# Side-chain changes in a minibinder for a mandelate racemase family protein

A single cysteine lies among the alanines and valines that line the helical side of this binding site. Beside it run strands bearing both hydrophobic and charged side chains. The target is a mandelate racemase/muconate lactonizing enzyme C-terminal domain-containing protein from Hyphomicrobiales, and the binder is a 63-residue miniprotein. All structures are predictions, and every verdict on binding is computed from the modelled interface, not measured.

Target sequence: MGSPGSRDAVVACQAVRAAVGPDMRLMVDTGGRHNFTEAVRLGRAPEELDFFWFEDPLAEDDIYNYTEPREKLTIPLMATKYSPGGFYSYPIWISSKTTDYLRGDVAVKDGLTGILKAAGLADAFRMNFEIHHGNSLNNIAQIHAALSIVNTGLFEVFLPSEAQQYGILDDLVVDSDGYINSHPQAGPRCRD

Starting binder: GGATIYFYSKNSLDSQVDALLKILRKVLGMSKEEAFAYTRDFLRKQFGMSDEEIEAILAKMRQ

Structure prediction before any mutation:
Amino acid sequence: MGSPGSRDAVVACQAVRAAVGPDMRLMVDTGGRHNFTEAVRLGRAPEELDFFWFEDPLAEDDIYNYTEPREKLTIPLMATKYSPGGFYSYPIWISSKTTDYLRGDVAVKDGLTGILKAAGLADAFRMNFEIHHGNSLNNIAQIHAALSIVNTGLFEVFLPSEAQQYGILDDLVVDSDGYINSHPQAGPRCRD
Amino acid sequence: GGATIYFYSKNSLDSQVDALLKILRKVLGMSKEEAFAYTRDFLRKQFGMSDEEIEAILAKMRQ
Repeated sequence: MGSPGSRDAVVACQAVRAAVGPDMRLMVDTGGRHNFTEAVRLGRAPEELDFFWFEDPLAEDDIYNYTEPREKLTIPLMATKYSPGGFYSYPIWISSKTTDYLRGDVAVKDGLTGILKAAGLADAFRMNFEIHHGNSLNNIAQIHAALSIVNTGLFEVFLPSEAQQYGILDDLVVDSDGYINSHPQAGPRCRD
Repeated sequence: GGATIYFYSKNSLDSQVDALLKILRKVLGMSKEEAFAYTRDFLRKQFGMSDEEIEAILAKMRQ
């Protein structure tokens, strides 16, 4: 039973790449909602569209199944932003080589101290560590952590929530008045 | 089930703002005025930019 959201994620990746052209570096994060078969199928689209990485293809407690997308896709994988166990979650991901990049969130990874330790650990294994900023650069702790470590160089620039959710939320959305009211009423949602 | 698509932060800021405007207009169908208003608010809130910095960038995009 495939996820109804995986086709919508493919459509979103296609639409964004078409809009911005071939040279913009793009990433996609599918929220860890897919099983490994769906992740492989879904991941071929951002791979073909030259996306820079595929984030959270599977749940972050589903580490053993990461071998499938890692072996079958060439697009780099990004995981570990919410991996359970805080700072101590990283060694198994590093030793098993089930992700290409590591990520951390100050709120989930034992605060600023935990993030700095995780970045240092990643650096010792010569892996990049990326701070998850979420939807706001006003998260002072995340910004301070990013400025304090040498192996991060990326901040996210998120698309509007409507663009992020465009093709995926049509099947799963509990109706959002803001989404419906802010979009041109050119036709039914199926045209969106 | 949501998919989040985002830019690599090491792209130049100008190219990221240009891409955002293209997405707002071409994918979401916003008018030019709506897209610029959204982008001002986004840059202010997400990047903490001053109004002067924001308008300098957007002036480049009005061509």

The binder's first strand initially pairs with the target backbone at Arg25, Met27, Asp29 and Val157, while two binder helices cover neighbouring hydrophobic surface. Each trial alters the running best, at first the starting design, and is compared with it.

## 1. I23L

Ile23, in the binder's first helix, rests against target Val16, Val20 and Leu159. With leucine in its place, predicted affinity decreases, and the change is dropped. No reliable binding arrangement emerges. Leucine is equally large but branches farther from the backbone, so shape may matter here.

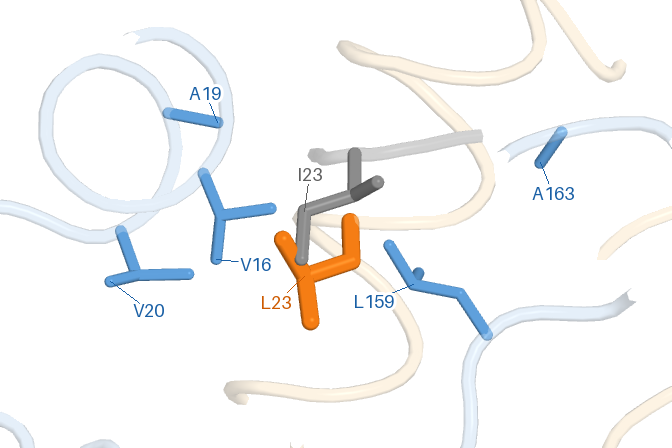
I23L near target Val16, Val20 and Leu159, with the old side chain gray, the new one orange and target residues blue. Dashes in these pictures mark polar contacts in a single prediction; the text counts only contacts that most of the models share.

## 2. A3R, Y8F, K45Y and F47N

Binder Ala3 touches target Ala9 and Thr30, binder Tyr8 lies against target Arg25, Met27 and Leu154, and binder Phe47 meets target Val157. Binder Lys45 has no stable partner. Predicted affinity is essentially unchanged, so the starting design stays.

The binder shifts, bringing its Phe8 onto target Met24, Leu26 and Val157 and its Tyr45 onto target Arg191. Binder Arg3 and Asn47 only graze the surface, and binder Tyr6 leaves target Trp53. Gains and losses may cancel.

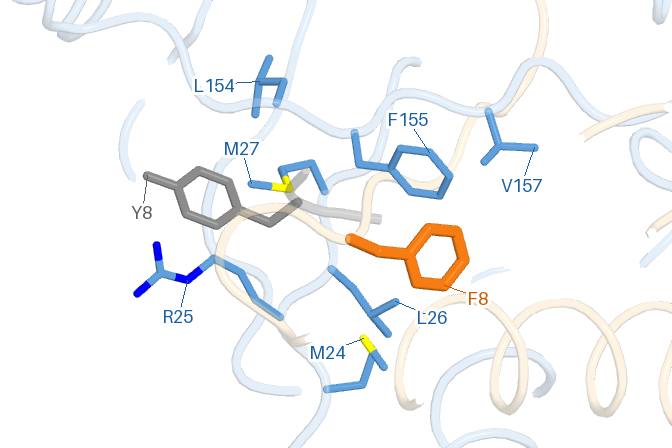
Y8F with target Met24, Arg25, Leu26, Met27, Leu154 and Val157.

## 3. I5F, A19G, F42Y and Q46N

Binder Ile5 occupies a pocket formed by target Ala12, Cys13, Val16, Val28, Phe51 and Leu159. Binder Ala19 touches target Val20, binder Phe42 touches target Val157, and binder Gln46 skims target His133 and Asn135. Predicted affinity increases, and all four changes enter the running best.

In a shifted pose, binder Phe5 fills the same pocket and pairs its backbone with target Val157, while binder Phe7 pairs with target Phe155. Binder Tyr42 contacts that phenylalanine too and hydrogen-bonds to the backbone of target Glu156. Binder Asn46 settles on target His133, and binder Gly19 contributes little contact. Fuller packing and new hydrogen bonds could both help, but no single change can be credited.

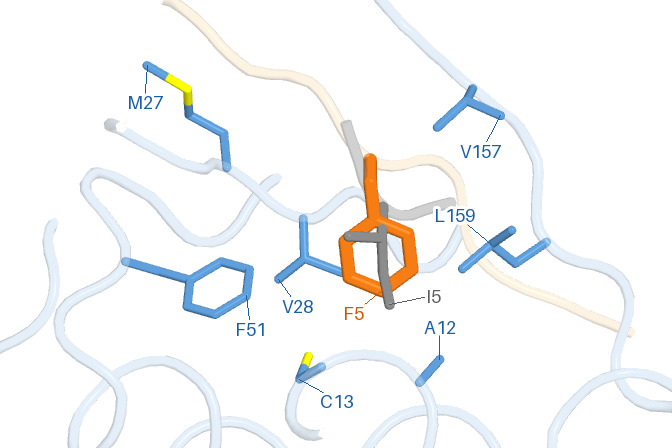
I5F among target Ala12, Cys13, Val28, Phe51, Val157 and Leu159.

## 4. L43D

Leu43, in the binder's second helix, lies on target Phe155. Aspartate at this position brings a large decrease in predicted affinity and is rejected. It finds no lasting partner, and the binder moves, separating its Phe7 from target Phe155 as well. A short, charged side chain is probably a poor cover for an aromatic ring.

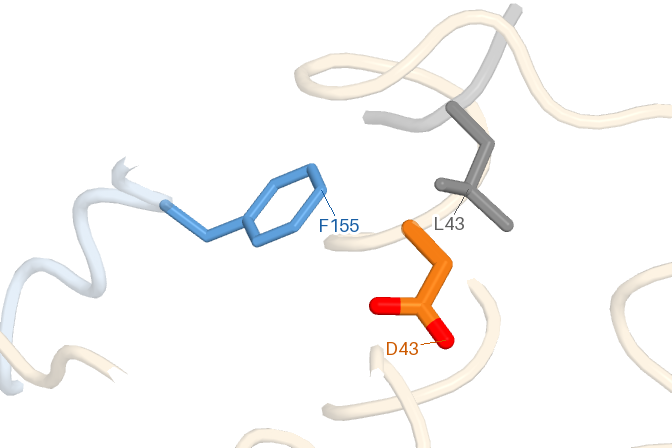
L43D beside target Phe155.

## 5. Y6F

Binder Tyr6 lies against target Met27 and Glu156 and hydrogen-bonds to target Asp29, Lys81 and Arg103. Predicted affinity decreases when its hydroxyl is removed, so tyrosine stays. Phenylalanine keeps the backbone bond to target Met27 but loses all three side-chain hydrogen bonds, and the pose shifts. This charged patch seems to favor a ring with a polar tip.

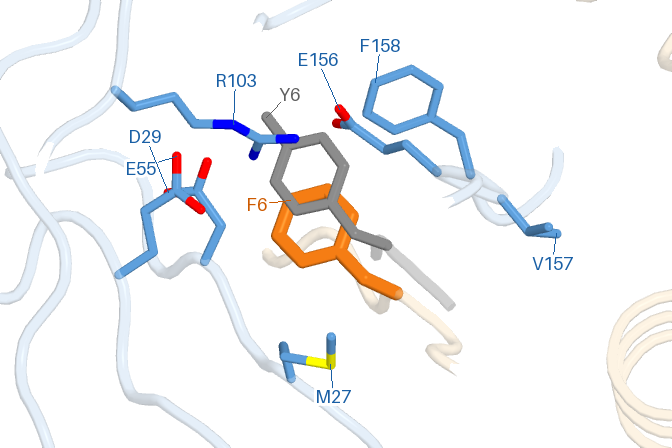
Y6F with target Met27, Asp29, Glu55, Arg103 and Glu156.

## 6. Y8Q

In the running best, binder Tyr8 holds the target only through a backbone bond to Arg25. Glutamine increases predicted affinity and is carried forward. It preserves that bond, adds a hydrogen bond to target Thr152 and leans on target Leu154. A flexible amide apparently reaches this loop better than the rigid ring does.

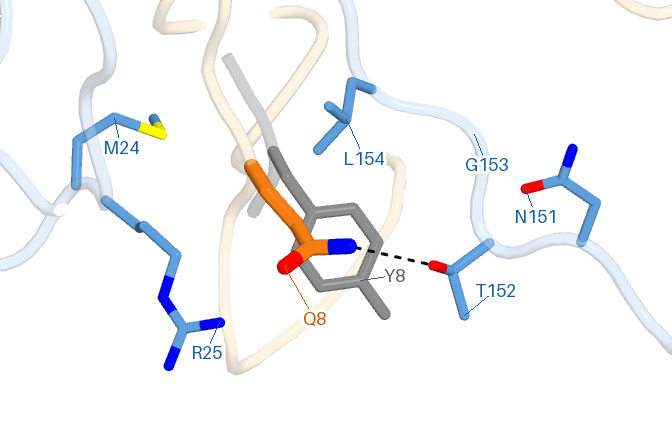
Y8Q near target Arg25, Thr152 and Leu154.

## 7. F5I, Q8R, L20M and L28F

Binder Phe5 sits in the Cys13 pocket of the target, and binder Gln8 bonds to target Arg25 and Thr152. Binder Leu20 and Leu28 touch target Phe155 and Leu159, respectively. Predicted affinity decreases sharply, and none of the changes is kept.

Binder Arg8 takes over the backbone bond to target Met27, forming salt bridges with target Asp29, Glu55 and Glu156 but approaching the positive Lys81 and Arg103. Binder Ile5 leaves the pocket, binder Met20 meets target Val157, and binder Phe28 extends to target Ala163. The strand appears to slip out of register. Isoleucine fits the pocket in the starting design, so it need not be the sole cause.

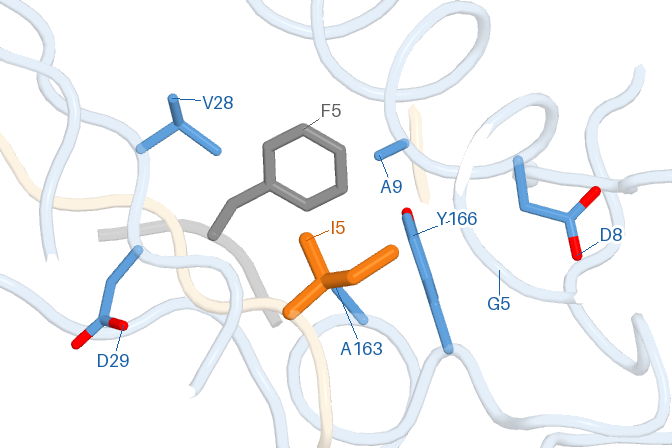
F5I near target Ala9, Val28 and Tyr166, with the old binder overlaid on the new pose.

## 8. F5M

Here the pocket residue, binder Phe5, changes alone. The result is a steep decrease in predicted affinity, and phenylalanine is retained. Methionine reaches most of the pocket but loses target Ala12 and the backbone bond to target Val157. The pose shifts, and binder Ala3 unpairs from target Leu159. A flexible chain may anchor the strand less firmly than a ring.

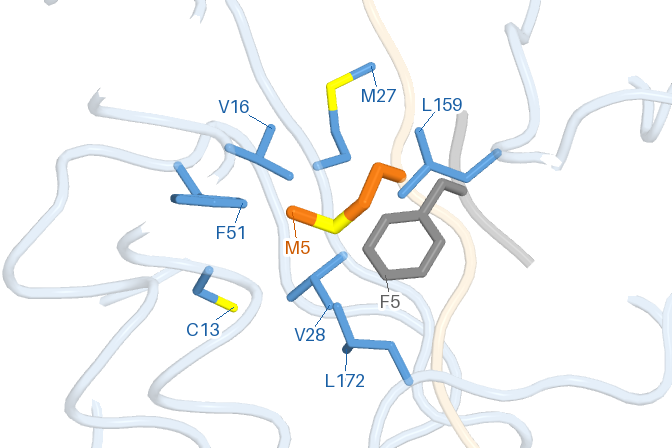
F5M among target Cys13, Val16, Val28, Phe51 and Leu159.

## 9. F5Y

This change adds a hydroxyl to binder Phe5, whose ring is surrounded by nonpolar target side chains. Predicted affinity decreases greatly, leaving the running best as it is. Binder Tyr5 lies outside the pocket, against target Asp8, Ala9 and Thr30, and hydrogen-bonds to the backbone of target Gly5. Its own backbone now pairs with target Leu159, suggesting a slipped strand. The pocket probably lacks room or a partner for the hydroxyl.

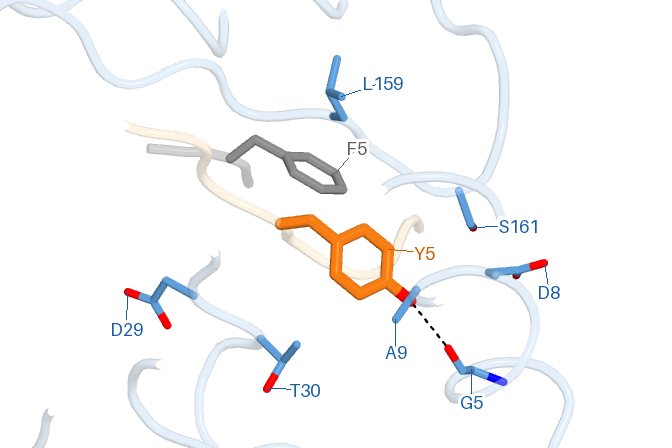
F5Y near target Gly5, Asp8, Ala9 and Thr30, with the old binder overlaid on the new pose.

## 10. F5L, F7A, L20E and G29D

Besides binder Phe5 in its pocket, this trial alters binder Phe7, which touches target Met24, Phe155 and Glu156, and binder Leu20, which also touches Phe155. Binder Gly29 has no regular contact. Predicted affinity decreases heavily, and the set is discarded. The model finds no dependable pose. Losing two rings while placing a charge beside target Phe155 plausibly removes too much hydrophobic contact.

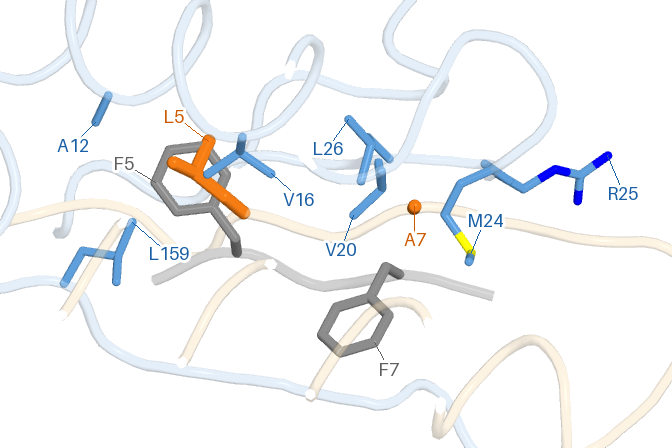
F5L and F7A near target Ala12, Val16, Met24 and Leu159, with the variant overlaid on the earlier pose.

## 11. F5L

Leucine alone now replaces binder Phe5 in the pocket around target Cys13 and Phe51. This suffices for a large decrease in predicted affinity, and it is not adopted. The binder docks differently, with its Leu5 against target Ala9, Val28 and Thr30. Hydrophobicity without the ring's size and shape seems insufficient.

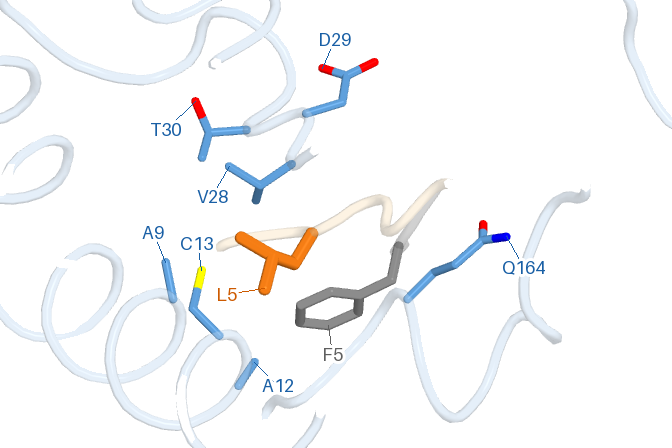
F5L near target Ala9, Val28 and Thr30, with the old binder overlaid on the new pose.

## 12. G2S, F5Q, V17G and K32H

The backbone of binder Gly2 bonds to target Arg33 and Ser161, binder Phe5 fills the pocket, and binder Val17 touches target Phe155. Binder Lys32 makes no consistent contact. A severe decrease in predicted affinity rules out the combination. No pose is trustworthy. An amide is ill suited to a nonpolar pocket and glycine can weaken a helix, but these effects cannot be separated.

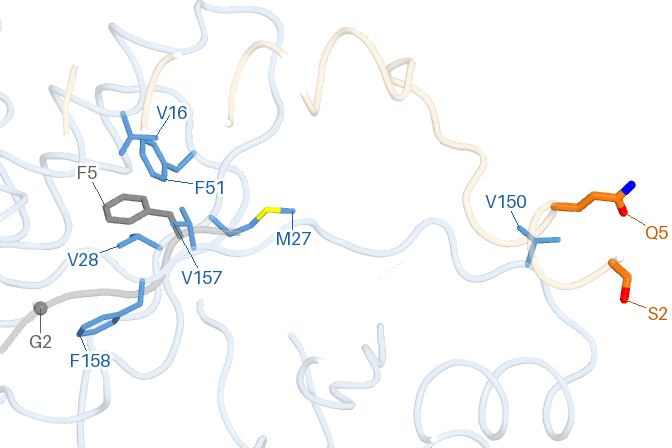
F5Q and G2S with target Val16, Val28, Phe51 and Val157, the variant overlaid on the earlier pose.

## 13. T4I

Binder Thr4 pairs through its backbone with target Asp29. With isoleucine, predicted affinity decreases steeply, so threonine remains. The binder shifts and loses this bond, along with those from its Gly2 to target Ser161 and its Ala3 to target Leu159. A larger, nonpolar side chain may fit poorly in these polar surroundings.

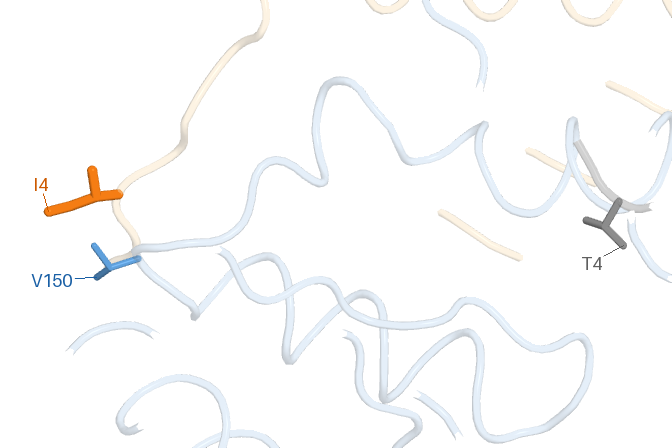
T4I with target Val150, the old binder overlaid on the new pose.

## 14. T4S, F7Y, G29K and R44N

Binder Thr4 pairs with target Asp29, and binder Phe7 touches target Met24, Phe155 and Glu156. Binder Gly29 and Arg44 lack steady partners. Predicted affinity decreases by a wide margin, and the running best stands.

Binder Ser4 and Tyr7 both keep their backbone bonds, and the serine adds a hydrogen bond to target Glu156. Binder Lys29 only brushes the target, and binder Asn44 stays clear. Binder Tyr6 loses its bond to target Lys81, but the contacts hardly explain so large a decrease.

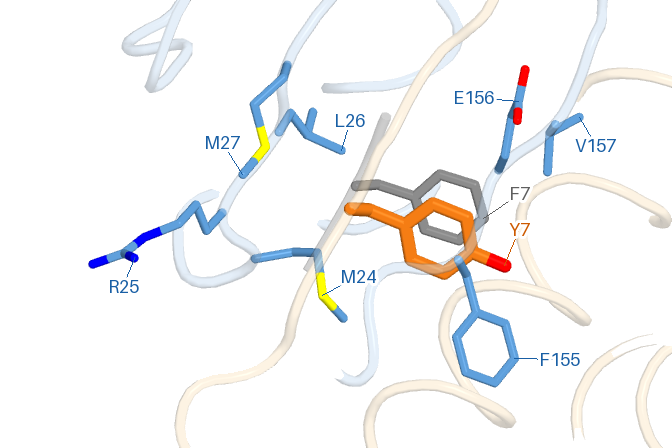
F7Y with target Met24, Leu26, Phe155, Glu156 and Val157.

## 15. K10E

Lys10, in a binder loop, sits close to the likewise positive target Arg25. Reversing its charge increases predicted affinity, and glutamate joins the running best. It makes no stable contact, so relief of repulsion is the likely benefit. At the strand's other end, binder Gly1 gains a backbone bond to target Ser161.

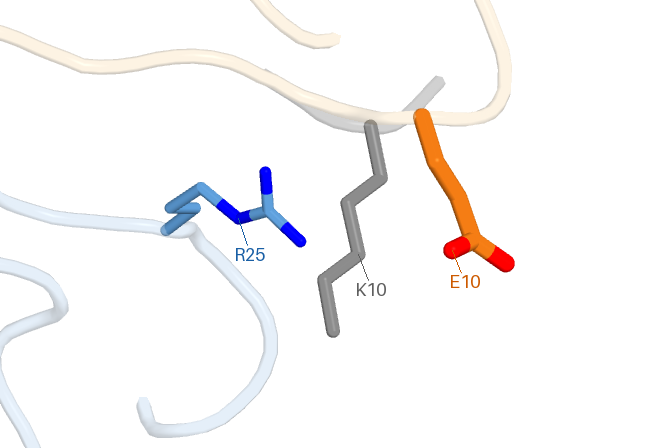
K10E near target Arg25.

## 16. F7K, V27F, L28E and L43F

Binder Phe7 and Leu43 both contact target Phe155. Binder Val27 and Leu28 both contact target Leu159, with the valine also reaching target Ala15 and Val16. Predicted affinity decreases drastically, and all four changes are set aside. No credible pose remains. Two charges at hydrophobic contacts and two bulkier side chains could each disturb the fit.

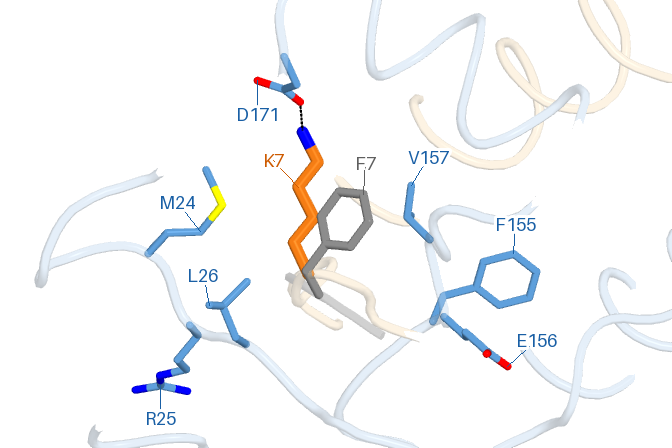
F7K near target Met24, Arg25, Phe155 and Glu156.

## 17. A3D, Q8L, K26Y and L43R

Binder Ala3 pairs with target Leu159, and binder Gln8 bonds to target Arg25 and Thr152. Binder Lys26 touches target Ala19, and binder Leu43 touches target Phe155. The decrease in predicted affinity is large, and nothing is carried forward.

Binder Asp3 keeps its pairing, but binder Leu8 loses both hydrogen bonds while lying against target Arg25, Met27 and Leu154. Binder Tyr26 makes only glancing contact. Binder Arg43 leaves target Phe155, as aspartate does in trial 4, suggesting that neither charge suits this position, although the other changes may contribute.

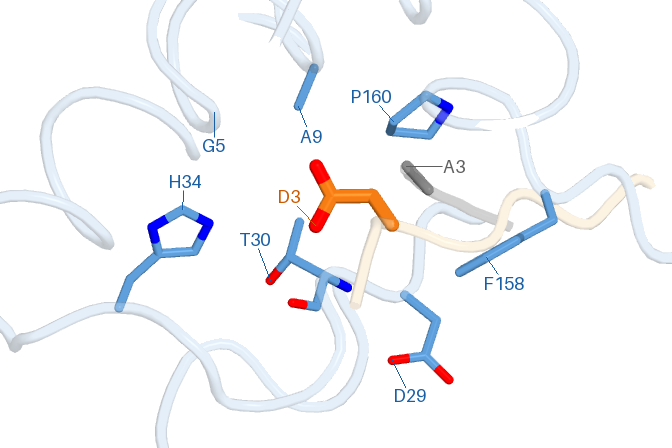
A3D near target Ala9, Asp29, Thr30 and Pro160.

## 18. L20F

Binder Leu20 rests on target Phe155. A phenylalanine here decreases predicted affinity, so leucine is kept. The new ring still meets the target's ring, but binder Gln16 loses its hydrogen bond to the backbone of target Gly153, and binder Val27 parts from target Val16. The added bulk may nudge the helix out of place.

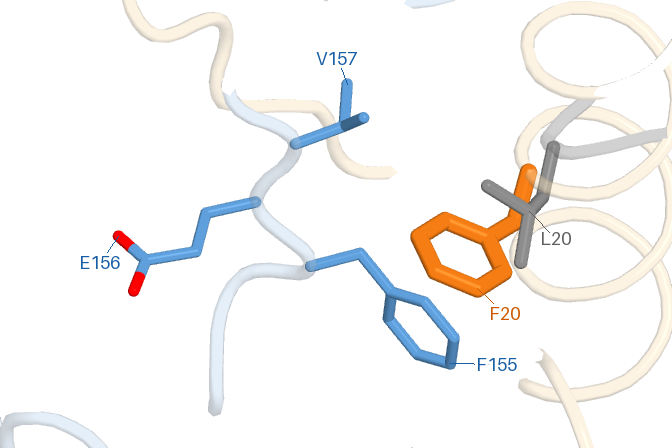
L20F with target Phe155, Glu156 and Val157.

## The final design and what the target favors

The best design overall comes from trial 15 and carries I5F, Y8Q, K10E, A19G, F42Y and Q46N. Its interface is confidently modelled, and its predicted affinity is far higher than that of the starting design.

Final binder: GGATFYFQSENSLDSQVDGLLKILRKVLGMSKEEAFAYTRDYLRKNFGMSDEEIEAILAKMRQ

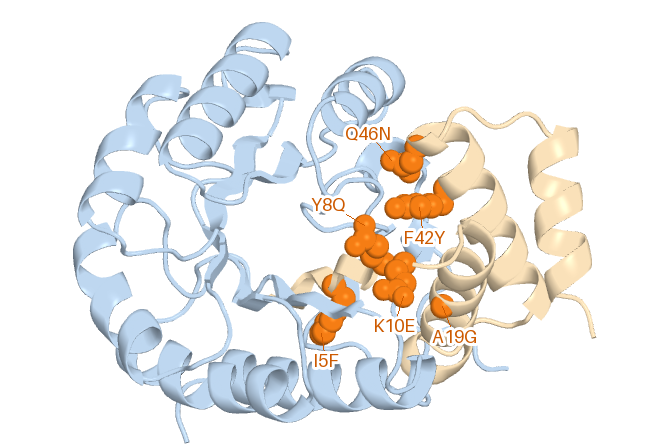
The final complex, with the target pale blue, the binder pale orange and side chains that differ from the start as orange spheres.

The predictions favor a binder strand that pairs with the target on both sides, along Arg25 to Asp29 and along Phe155 to Ser161. On that strand, binder position 5 prefers phenylalanine for the hydrophobic pocket, and position 6 prefers tyrosine for the charged patch. Threonine suits position 4, glutamine at position 8 reaches target Thr152, and glutamate does better than lysine at position 10, near target Arg25.

Target Phe155 is the other centre of the interface, enclosed by binder Phe7, Leu13, Val17, Leu20, Tyr42, Leu43 and Phe47. Binder Ile23, Val27 and Leu28 cover the surface around target Val16 and Leu159. The predictions argue against charges in these hydrophobic contacts, extra bulk at binder position 20, isoleucine at position 4 and leucine at position 23. At position 5, even methionine, leucine and tyrosine are poor substitutes for phenylalanine.